Interviewer: The target is a DUF4259 domain-containing protein from Alphaproteobacteria.

Target sequence: MRRSLLMGTWGAGVFENDAASDWLGHLEKLGFLAITTPLGVIGEYADRKKPIPADAEQSFWAMCEVVGMAGGLTDPSQAADYSATIKRDAEKILKIPNLKRRILWALGRLEGETTELEELWDSAGEREIFRSHRERAKDAALKVLKQDE

Starting antibody Fv: VH: DVQLQESGPSLVKPSQTLSLTCSVTGDSISYSKWSWIRKFPGNRLEYMGYVYYGGYTEYNPSLKSRISITRDTSKNQYYLDLNSVTTEDTATYYCANDSGYYWGQGTLVTVSA VL: DIVLTQSPATLSVTPGNSVSLSCRASQSVGSKLHWYQQKSHESPRLLIKYADKLVSGIPSRFSGSGSGTDFTLSINSVETEDFGMYFCQQSRSFPYTFGGGTKLEIK

This is the structural model for those sequences.
């Protein structure tokens, strides 16, 4: 069992971990352009043909949820201290070029094989709860984003 | 298990650069924030700065032009450089992951002529 | 910088009794307030994250509460291994800052 992930994680919700909290802080500091940071990390690991780290995947699911919040599909209050930032930047987030295409690309990396994060939730006996949260975040993000191309 | 270990000199002369290495085993440093913190005589803790994905850094303004934090993901190490030290930089230096679950043992660095 | 003021500076207690340690922030840190223990010659040990979330492996006699500017670390039935320094730390606004500490000592 990977104790470092369990120690930095306190629930199966997409914001119930340190990686999401760190990424939300980064988003608040740098603004809506930091939305795509998890996509850059996943791309770097895919380019190096290495397994996607659990914390990078956690940040990706938090990003999906924030995109859904920006589109009005989910309640920004679930982002706690960061709800005002998400509300303020919502239109800019939805207009990020190629965002839907980049999310779809990353999903191809995350859904093709069992990831480190999914293995950890499976070993904790809570795989189905984890999957329900990630599917909701994914569906919300894809629904609110327009295809640019 | 994740372990962090500081290494570097224990004595540095004023005006020199203090250089420390944090070696991390049991986990990769590739994504998270990785921090340097110091404890002065008298039990005052100071958060010095961190390095994050892509080499992004934030440094405590009290140190801004003197501090550099870098990393080498191939060695699973990250580094502290503190320029132009004075005796006021005498402290125990810790590396830690930013979430605070894992800390090195700490290394006392004395700045003295 | 957000200043964290811890009180009391020193707290003397007989083992078996309960104590509360205070941390007050100069401005709101929301829930981004964390508690550390540091014993002599040891590294800081994280006890509580995000005001009230007990870290895995920390005894349940430790608990945290508060939000915004006023935070409390509670130790129910202090044990001899609990003596040492306690620091609060905020991670809401960079530079992150620590409180000046509370020394918990045997009465």
């Amino acid at each position: 069992m990977r104790r470092s992930l369990l120690m930095g994680t306190w629930g199966a919700g997409v914001f119930e971990n340190d990686a999401a909290s760190d990424w939300l802080g980064h988003l608040e500091k740098l603004g809506f352009l930091a939305i795509t940071t998890p996509l850059g990390v996943i791309g770097e690991y895919a380019d190096r043909k290495k397994p996607i780290p659990a914390d990078a995947e956690q940040s990706f699911w938090a990003m999906c949820e924030v995109v859904g919040m920006a589109g009005g599909l989910t309640d920004p209050s679930q982002a706690a201290d960061y709800s005002a930032t998400i509300k303020r930047d919502a239109e800019k987030i939805l207009k990020i070029p190629n965002l839907k295409r980049r999310i779809l690309w990353a999903l191809g990396r995350l859904e093709g094989e069992t990831t480190e994060l999914e293995e950890l939730w499976d070993s904790a006996g809570e795989r189905e709860i984890f999957r329900s949260h990630r599917e909701r975040a994914k569906d919300a993000a894809l629904k609110v984003l327009k295809q640019d191309e | 298990d994740v372990q962090l270990q500081e290494s570097g000199p224990s004595l540095v002369k004023p005006s020199q650069t203090l250089s420390l290495t944090c070696s991390v085993t049991g986990d990769s440093i590739s994504y998270s924030k990785w921090s340097w913190i110091r404890k002065f005589p008298g039990n005052r803790l100071e958060y010095m700065g961190y390095v994050y994905y892509g080499g992004y850094t934030e440094y405590n303004p009290s140190l801004k032009s003197r501090i550099s934090i870098t990393r080498d993901t191939s060695k699973n190490q990250y580094y502290l450089d503190l320029n132009s030290v004075t005796t006021e930089d005498t402290a125990t230096y810790y590396c830690a992951n930013d979430s605070g679950y894992y800390w090195g043992q700490g290394t006392l660095v004395t700045v003295s002529a | 910088d957000i200043v964290l003021t811890q009180s009391p500076a020193t707290l003397s207690v007989t083992p078996g009794n309960s104590v509360s340690l205070s941390c007050r922030a100069s401005q709101s840190v929301g829930s981004k307030l964390h508690w550390y223990q540091q014993k002599s010659h040891e590294s800081p040990r994280l006890l509580i994250k995000y005001a009230d979330k007990l870290v895995s492996g920390i005894p349940s006699r430790f608990s945290g509460s508060g939000s915004g500017t006023d935070f409390t670390l509670s130790i129910n039935s202090v044990e001899t291994e609990d003596f040492g320094m306690y620091f609060c730390q905020q991670s809401r606004s960079f530079p992150y800052t620590f409180g000046g500490g509370t020394k918990l000592e045997i009465k």

Designer: All structures and binding outcomes here are computed predictions, with nothing measured in an assay.

Interviewer: Numbering each chain sequentially, what does light p.Arg92Ile do?

Designer: It is predicted to be very harmful. Light Arg92, in CDR-L3, forms a salt bridge with target Glu28, and with isoleucine the antibody has no reliable placement. A hydrocarbon side chain cannot pair with a carboxylate, so the lost charge is a likely cause.

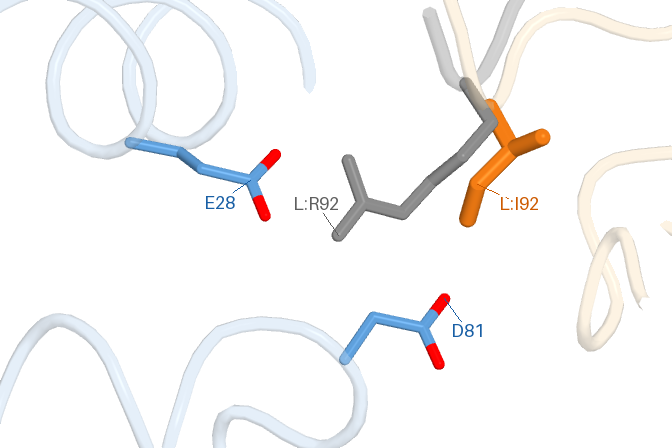
Light p.Arg92Ile beside target Glu28 and Asp81, with the old side chain gray, the new one orange and target residues blue. Only one of the repeated predictions is pictured each time, with dashes for its possible hydrogen bonds; some don't hold up in repeat predictions, and the text doesn't count them.

Interviewer: What about heavy p.Asp98Glu with light p.Tyr50Thr?

Designer: The pair is predicted to be harmful. Heavy Asp98, in CDR-H3, sits near target Asp22, and glutamate keeps that unfavorable negative charge. Light Tyr50, in CDR-L2, lies against target Trp10 and Ser21 and hydrogen bonds to Asp18 and Ser21, which threonine may be too short to reach. The new pose is uncertain, and neither mutation can be singled out.

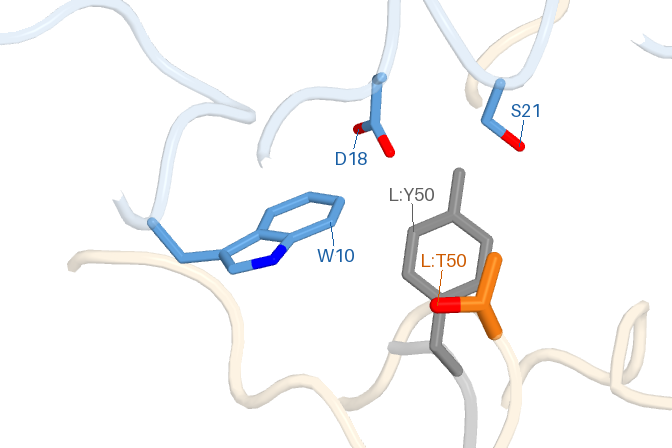
Light p.Tyr50Thr with target Trp10, Asp18 and Ser21.

Interviewer: How does heavy p.Ser28Glu fare?

Designer: It is predicted to be helpful and becomes the current lead. In CDR-H1, the serine only grazes target Tyr45, while the glutamate brushes Arg2, Tyr45 and Lys50. Such faint contacts explain little, though an acid may suit those basic neighbors.

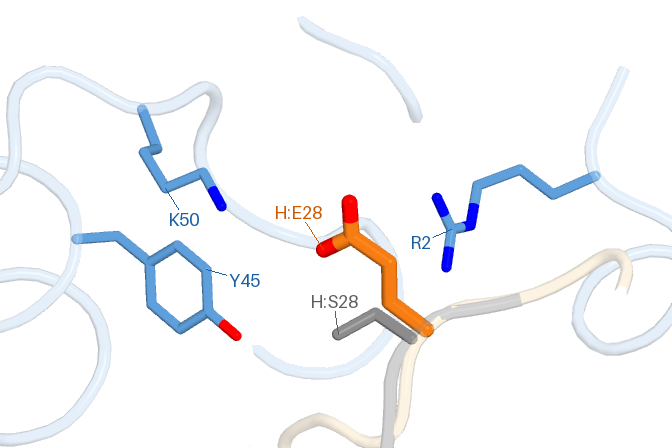
Heavy p.Ser28Glu with target Arg2, Tyr45 and Lys50.

Interviewer: Suppose that lead takes heavy p.Tyr101Arg with light p.Gly30Arg/p.Lys32Arg.

Designer: Together they are predicted to be very harmful. Heavy Tyr101, in CDR-H3, rests on target Met7 and Gly8 and hydrogen bonds to Asp18 and the Met7 backbone. In CDR-L1, light Gly30 skims target Asp81, and light Lys32 hydrogen bonds to target Ser21 and Tyr82. Three long arginines may crowd these sites, but there is no dependable pose to check.

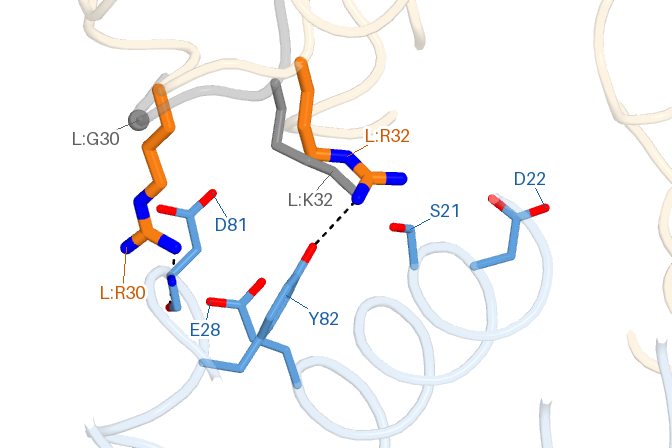
Light p.Gly30Arg/p.Lys32Arg with target Ser21, Asp22, Glu28, Asp81 and Tyr82.

Interviewer: And light p.Tyr50Met alone?

Designer: That is predicted to be harmless, with no real gain, so the current lead stays. Methionine gives up the hydrogen bonds to target Asp18 and Ser21 but still lies against Trp10, suggesting that nonpolar contact is enough here. Elsewhere, heavy Glu28 gains a salt bridge to target Lys50, and heavy Tyr53 loses touch with target Glu44.

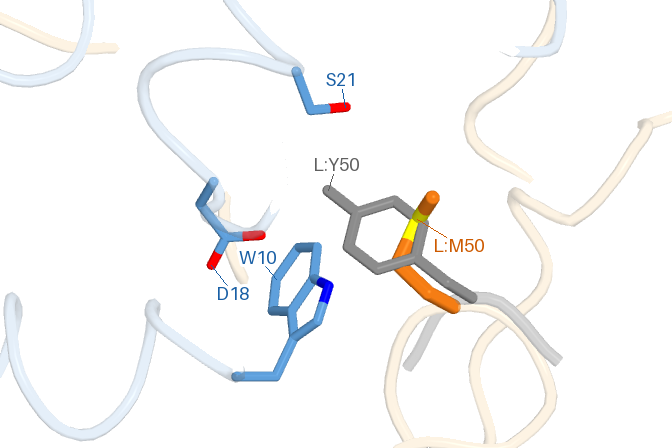
Light p.Tyr50Met with target Trp10, Asp18 and Ser21.

Interviewer: What happens with heavy p.Tyr52Phe/p.Tyr101Arg?

Designer: This design is predicted to be very harmful, and its placement is unresolved. Heavy Tyr52, in CDR-H2, leans on target His26, and phenylalanine keeps the ring needed for that. Arginine at heavy 101 now appears in two poor designs, which makes it a suspect, although both carry other mutations.

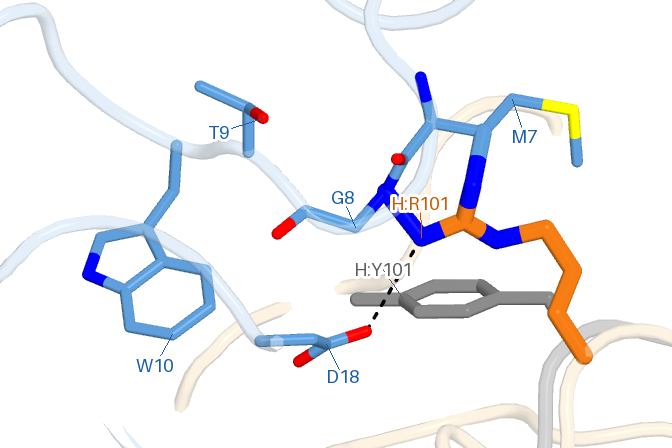
Heavy p.Tyr101Arg with target Met7, Gly8, Thr9, Trp10 and Asp18.

Interviewer: Take heavy p.Tyr56Arg with light p.Gly30Leu.

Designer: These are predicted to be strongly harmful. Heavy Tyr56, in CDR-H2, covers target His26 and Leu30, a patch that probably prefers a ring to a charge. Leucine also adds bulk where light Gly30 just reaches target Asp81. No trustworthy pose emerges, and either could be responsible.

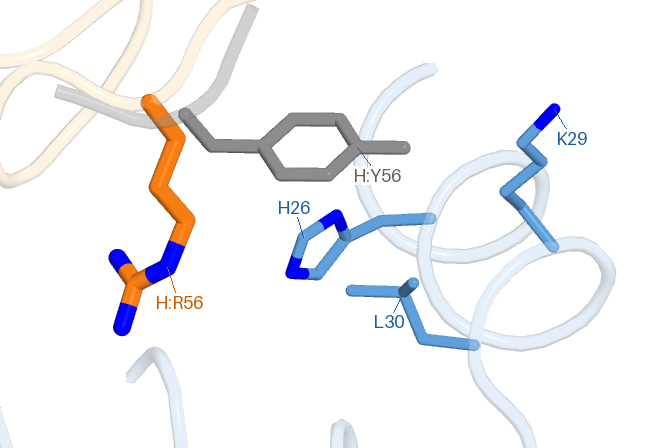
Heavy p.Tyr56Arg, with the variant laid onto the earlier design's pose, beside target His26, Lys29 and Leu30.

Interviewer: What does heavy p.Asp98Arg do?

Designer: The charge reversal is predicted to be helpful, giving a new current lead. Aspartate puts a negative charge beside target Asp22, whereas arginine lies against it and forms a salt bridge. Turning repulsion into attraction plausibly explains the gain. Heavy Glu28 also pairs with target Arg48, while heavy Tyr101 loses its bond to the target Met7 backbone.

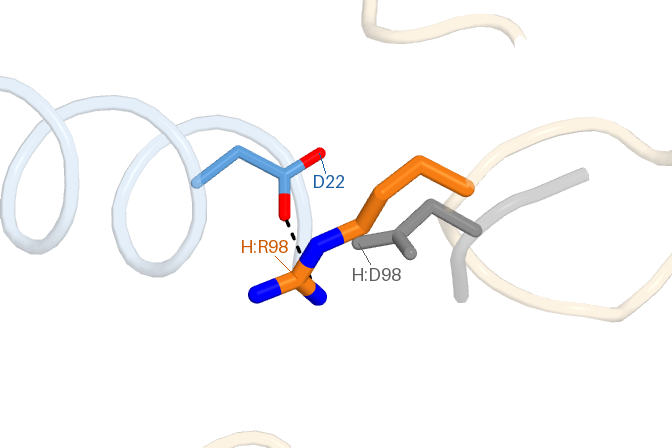
Heavy p.Asp98Arg with target Asp22.

Interviewer: How about heavy p.Glu58Tyr with light p.Lys49His/p.Arg92Asn?

Designer: The combination is predicted to be harmful. Heavy Glu58, in CDR-H2, trades its salt bridge with target Lys29 for tyrosine's contact with that lysine and a hydrogen bond to His26. Light framework Lys49 loses its salt bridge to target Asp18, and light Arg92 loses those to target Glu28 and Asp81. Their replacements make only glancing contact. The lost charge pairs probably outweigh a new one between heavy Lys33 and target Asp22, but each mutation's share is unknown.

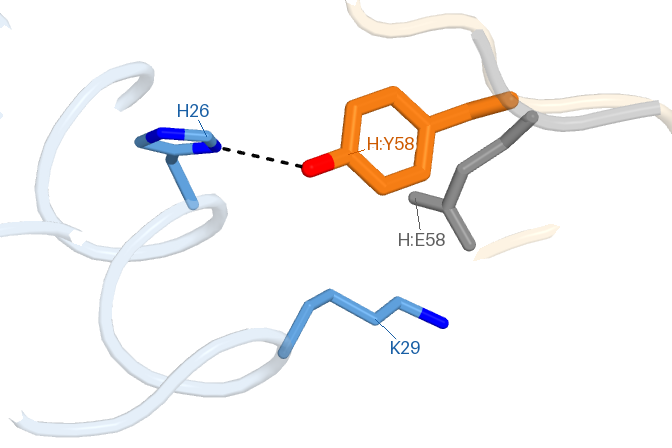
Heavy p.Glu58Tyr with target His26 and Lys29.

Interviewer: What if the only mutation is heavy p.Tyr101Ala?

Designer: It is predicted to be harmless, about level with the current lead, which stays. Tyrosine's contact with target Gly8 and hydrogen bond to Asp18 disappear, and alanine touches Met7. Light Lys49 gains contact with target Trp10 and a bond to the Met7 backbone, perhaps compensating. The ring appears dispensable.

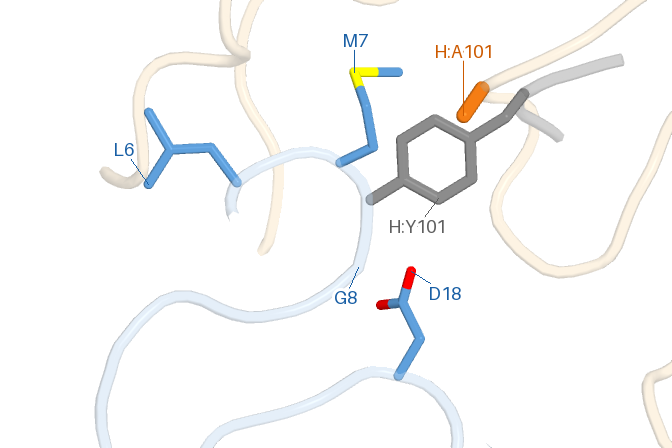
Heavy p.Tyr101Ala with target Leu6, Met7, Gly8 and Asp18.

Interviewer: And heavy p.Ser30Thr together with light p.Tyr50Met?

Designer: This pair is predicted to be helpful, and both enter the current lead. At heavy 30, in CDR-H1, a hydrogen bond to target Tyr45 gives way to packing, which threonine's extra methyl may favor. Light Met50 again keeps target Trp10 and drops the bonds to Asp18 and Ser21. Heavy Ser32 now bonds to target Asp55, and heavy Arg98 pairs with target Asp18. Methionine alone was neutral in an earlier lead, but threonine is not seen alone, so the gain may need both.

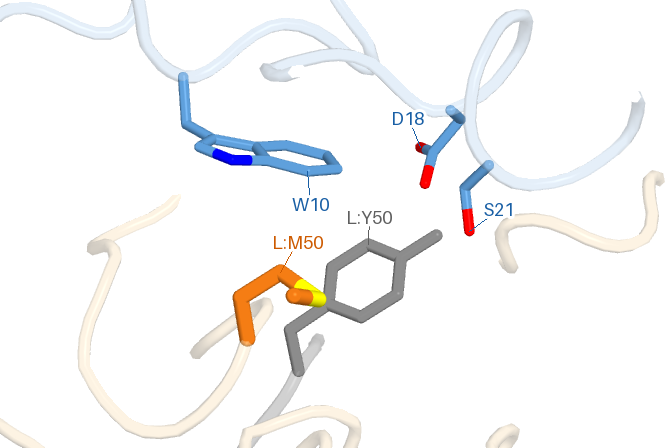
Light p.Tyr50Met with target Trp10, Asp18 and Ser21.

Interviewer: Where does heavy p.Tyr53Phe/p.Tyr101Leu come out?

Designer: It is predicted to be harmful. Heavy Tyr53, in CDR-H2, sits against target Thr37 and Val41 and hydrogen bonds to Glu44 and the Gly40 backbone. Phenylalanine touches Gly40 and Val41 but, lacking the hydroxyl, makes neither bond. Heavy Leu101 keeps target Met7 and loses Gly8, and heavy Ser32 and Lys33 lose their bonds to target Asp55 and Asp22. Since heavy 101 tolerates alanine, the missing hydroxyl at 53 is the likelier cause, though it is not isolated.

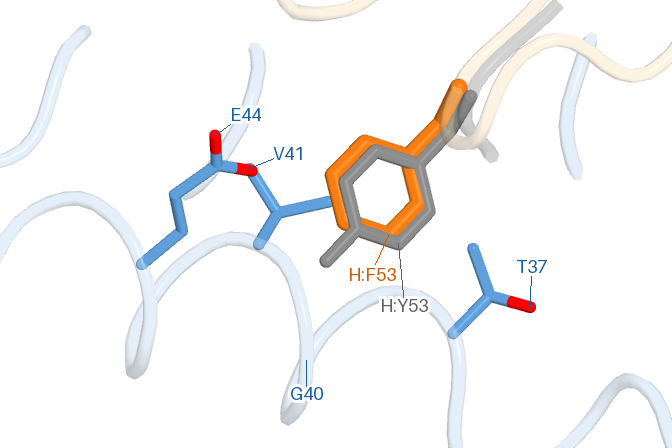
Heavy p.Tyr53Phe with target Thr37, Gly40, Val41 and Glu44.

Interviewer: Consider heavy p.Tyr56Phe with light p.Ser31Lys/p.Asp52Asn.

Designer: They are predicted to be harmless, with no clear benefit, and are not kept. Phenylalanine covers target His26 and Leu30 as tyrosine does, so this hydroxyl seems unnecessary. Light 31 and 52, in CDR-L1 and CDR-L2, make no lasting target contact before or after. Light Lys32 loses its bond to target Ser21 at little apparent cost.

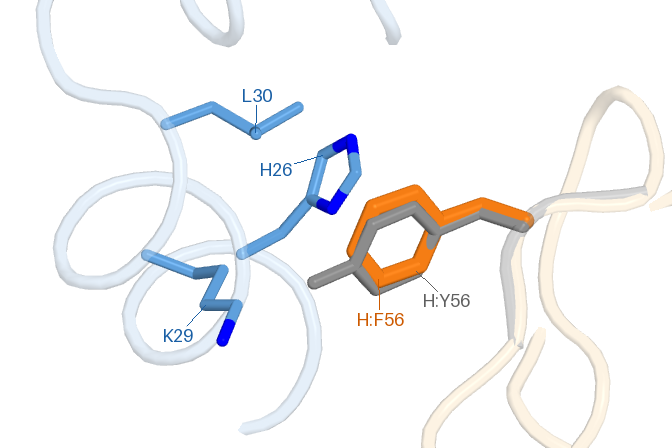
Heavy p.Tyr56Phe with target His26, Lys29 and Leu30.

Interviewer: What about heavy p.Tyr56Glu/p.Tyr101Lys with light p.Leu54Ile?

Designer: That set is predicted to be very harmful. Heavy Glu56 lets go of target His26 and Leu30, heavy Lys101 keeps target Met7 but not Gly8, and light 54, in CDR-L2, stays off the target. The antibody shifts, and heavy Glu28 loses target Tyr45 and Arg48. Either new charge could be the trigger.

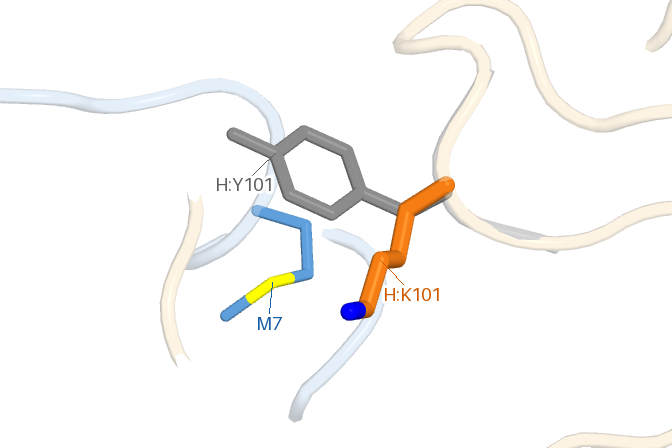
Heavy p.Tyr101Lys beside target Met7, with the old binder laid onto the new pose.

Interviewer: And heavy p.Tyr56Glu by itself?

Designer: Even alone, it is predicted to be very harmful. Glutamate hydrogen bonds to target His26, but the ring's packing against His26 and Leu30 is gone. Heavy Ser32, Lys33 and Arg98 also lose their links to target Asp55, Asp22 and Asp18, respectively. This mutation could account for the previous result, and it suggests that the ring steadies the wider interface.

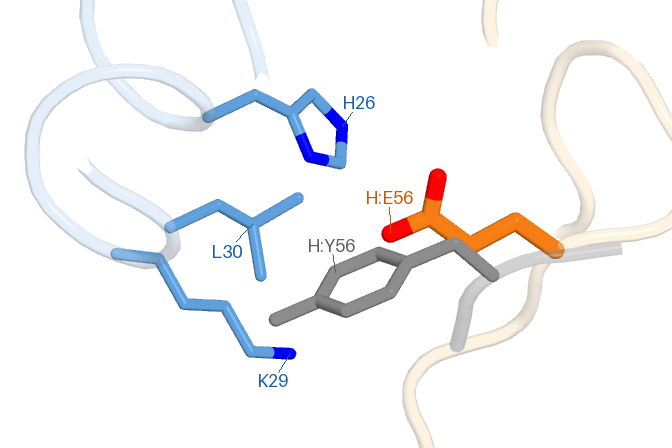
Heavy p.Tyr56Glu with target His26, Lys29 and Leu30.

Interviewer: How does heavy p.Ser32Gly/p.Tyr56Phe/p.Tyr101Asn fare?

Designer: The trio is predicted to be helpful and becomes the current lead. Heavy Gly32, in CDR-H1, gives up serine's bond to target Asp55. Heavy Phe56 retains target His26 and Leu30 and adds Lys29. Heavy Asn101 keeps target Met7, leaves Gly8 and gains a hydrogen bond to Asp18, a good partner for an amide. Light Lys49 bonds to the target Met7 backbone, while heavy Arg98 loses its pairing with target Asp18. With gains and losses mixed, no single mutation earns the credit.

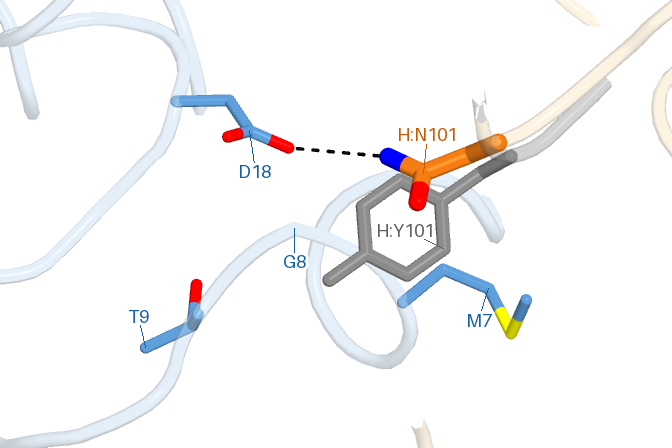
Heavy p.Tyr101Asn with target Met7, Gly8, Thr9 and Asp18.

Interviewer: Which design is best overall?

Designer: That last one, with heavy p.Ser28Glu/p.Ser30Thr/p.Ser32Gly/p.Tyr56Phe/p.Asp98Arg/p.Tyr101Asn and light p.Tyr50Met. It is predicted to bind far better than the start, and its interface is modelled with confidence.

Final sequence: VH: DVQLQESGPSLVKPSQTLSLTCSVTGDEITYGKWSWIRKFPGNRLEYMGYVYYGGFTEYNPSLKSRISITRDTSKNQYYLDLNSVTTEDTATYYCANRSGNYWGQGTLVTVSA VL: DIVLTQSPATLSVTPGNSVSLSCRASQSVGSKLHWYQQKSHESPRLLIKMADKLVSGIPSRFSGSGSGTDFTLSINSVETEDFGMYFCQQSRSFPYTFGGGTKLEIK

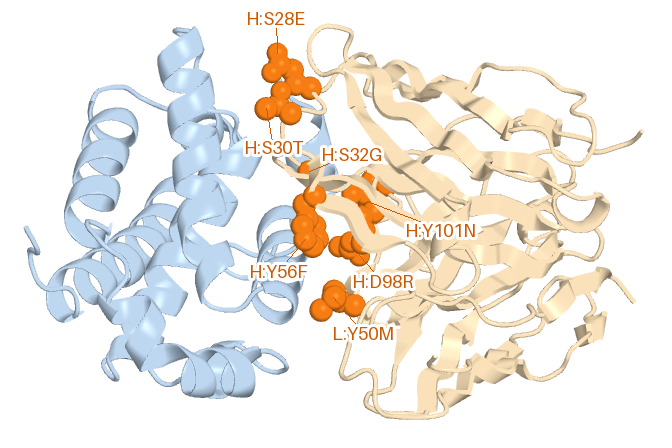
The whole final complex, with the target pale blue, the binder pale orange and side chains that differ from the start as orange spheres.

Interviewer: So what does this target want from a binder?

Designer: The predictions favor complementary charges. Target Asp22 suits arginine at heavy 98, target Glu28 and Asp81 suit arginine at light 92, and target Asp18 pairs with light Lys49. Glutamates at heavy 28 and 58 meet target Arg48 and Lys29. Single mutations support heavy 28, heavy 98 and light 92, while the others are less certain.

They also favor an aromatic ring at heavy 56 over target His26 and Leu30, and probably a tyrosine with its hydroxyl at heavy 53, by target Gly40 and Glu44. Tyrosine or methionine at light 50 covers target Trp10, and heavy 101 accepts small, neutral alanine or asparagine beside target Met7. Heavy Thr30 against target Tyr45, and heavy Tyr31 against target Val41, Asp55, Ala56 and Ser59, add further packing.

The predictions argue against a charge at heavy 56, an acid at heavy 98 and an uncharged residue at light 92. Long basic side chains at heavy 101 also look risky, though they appear only alongside other mutations.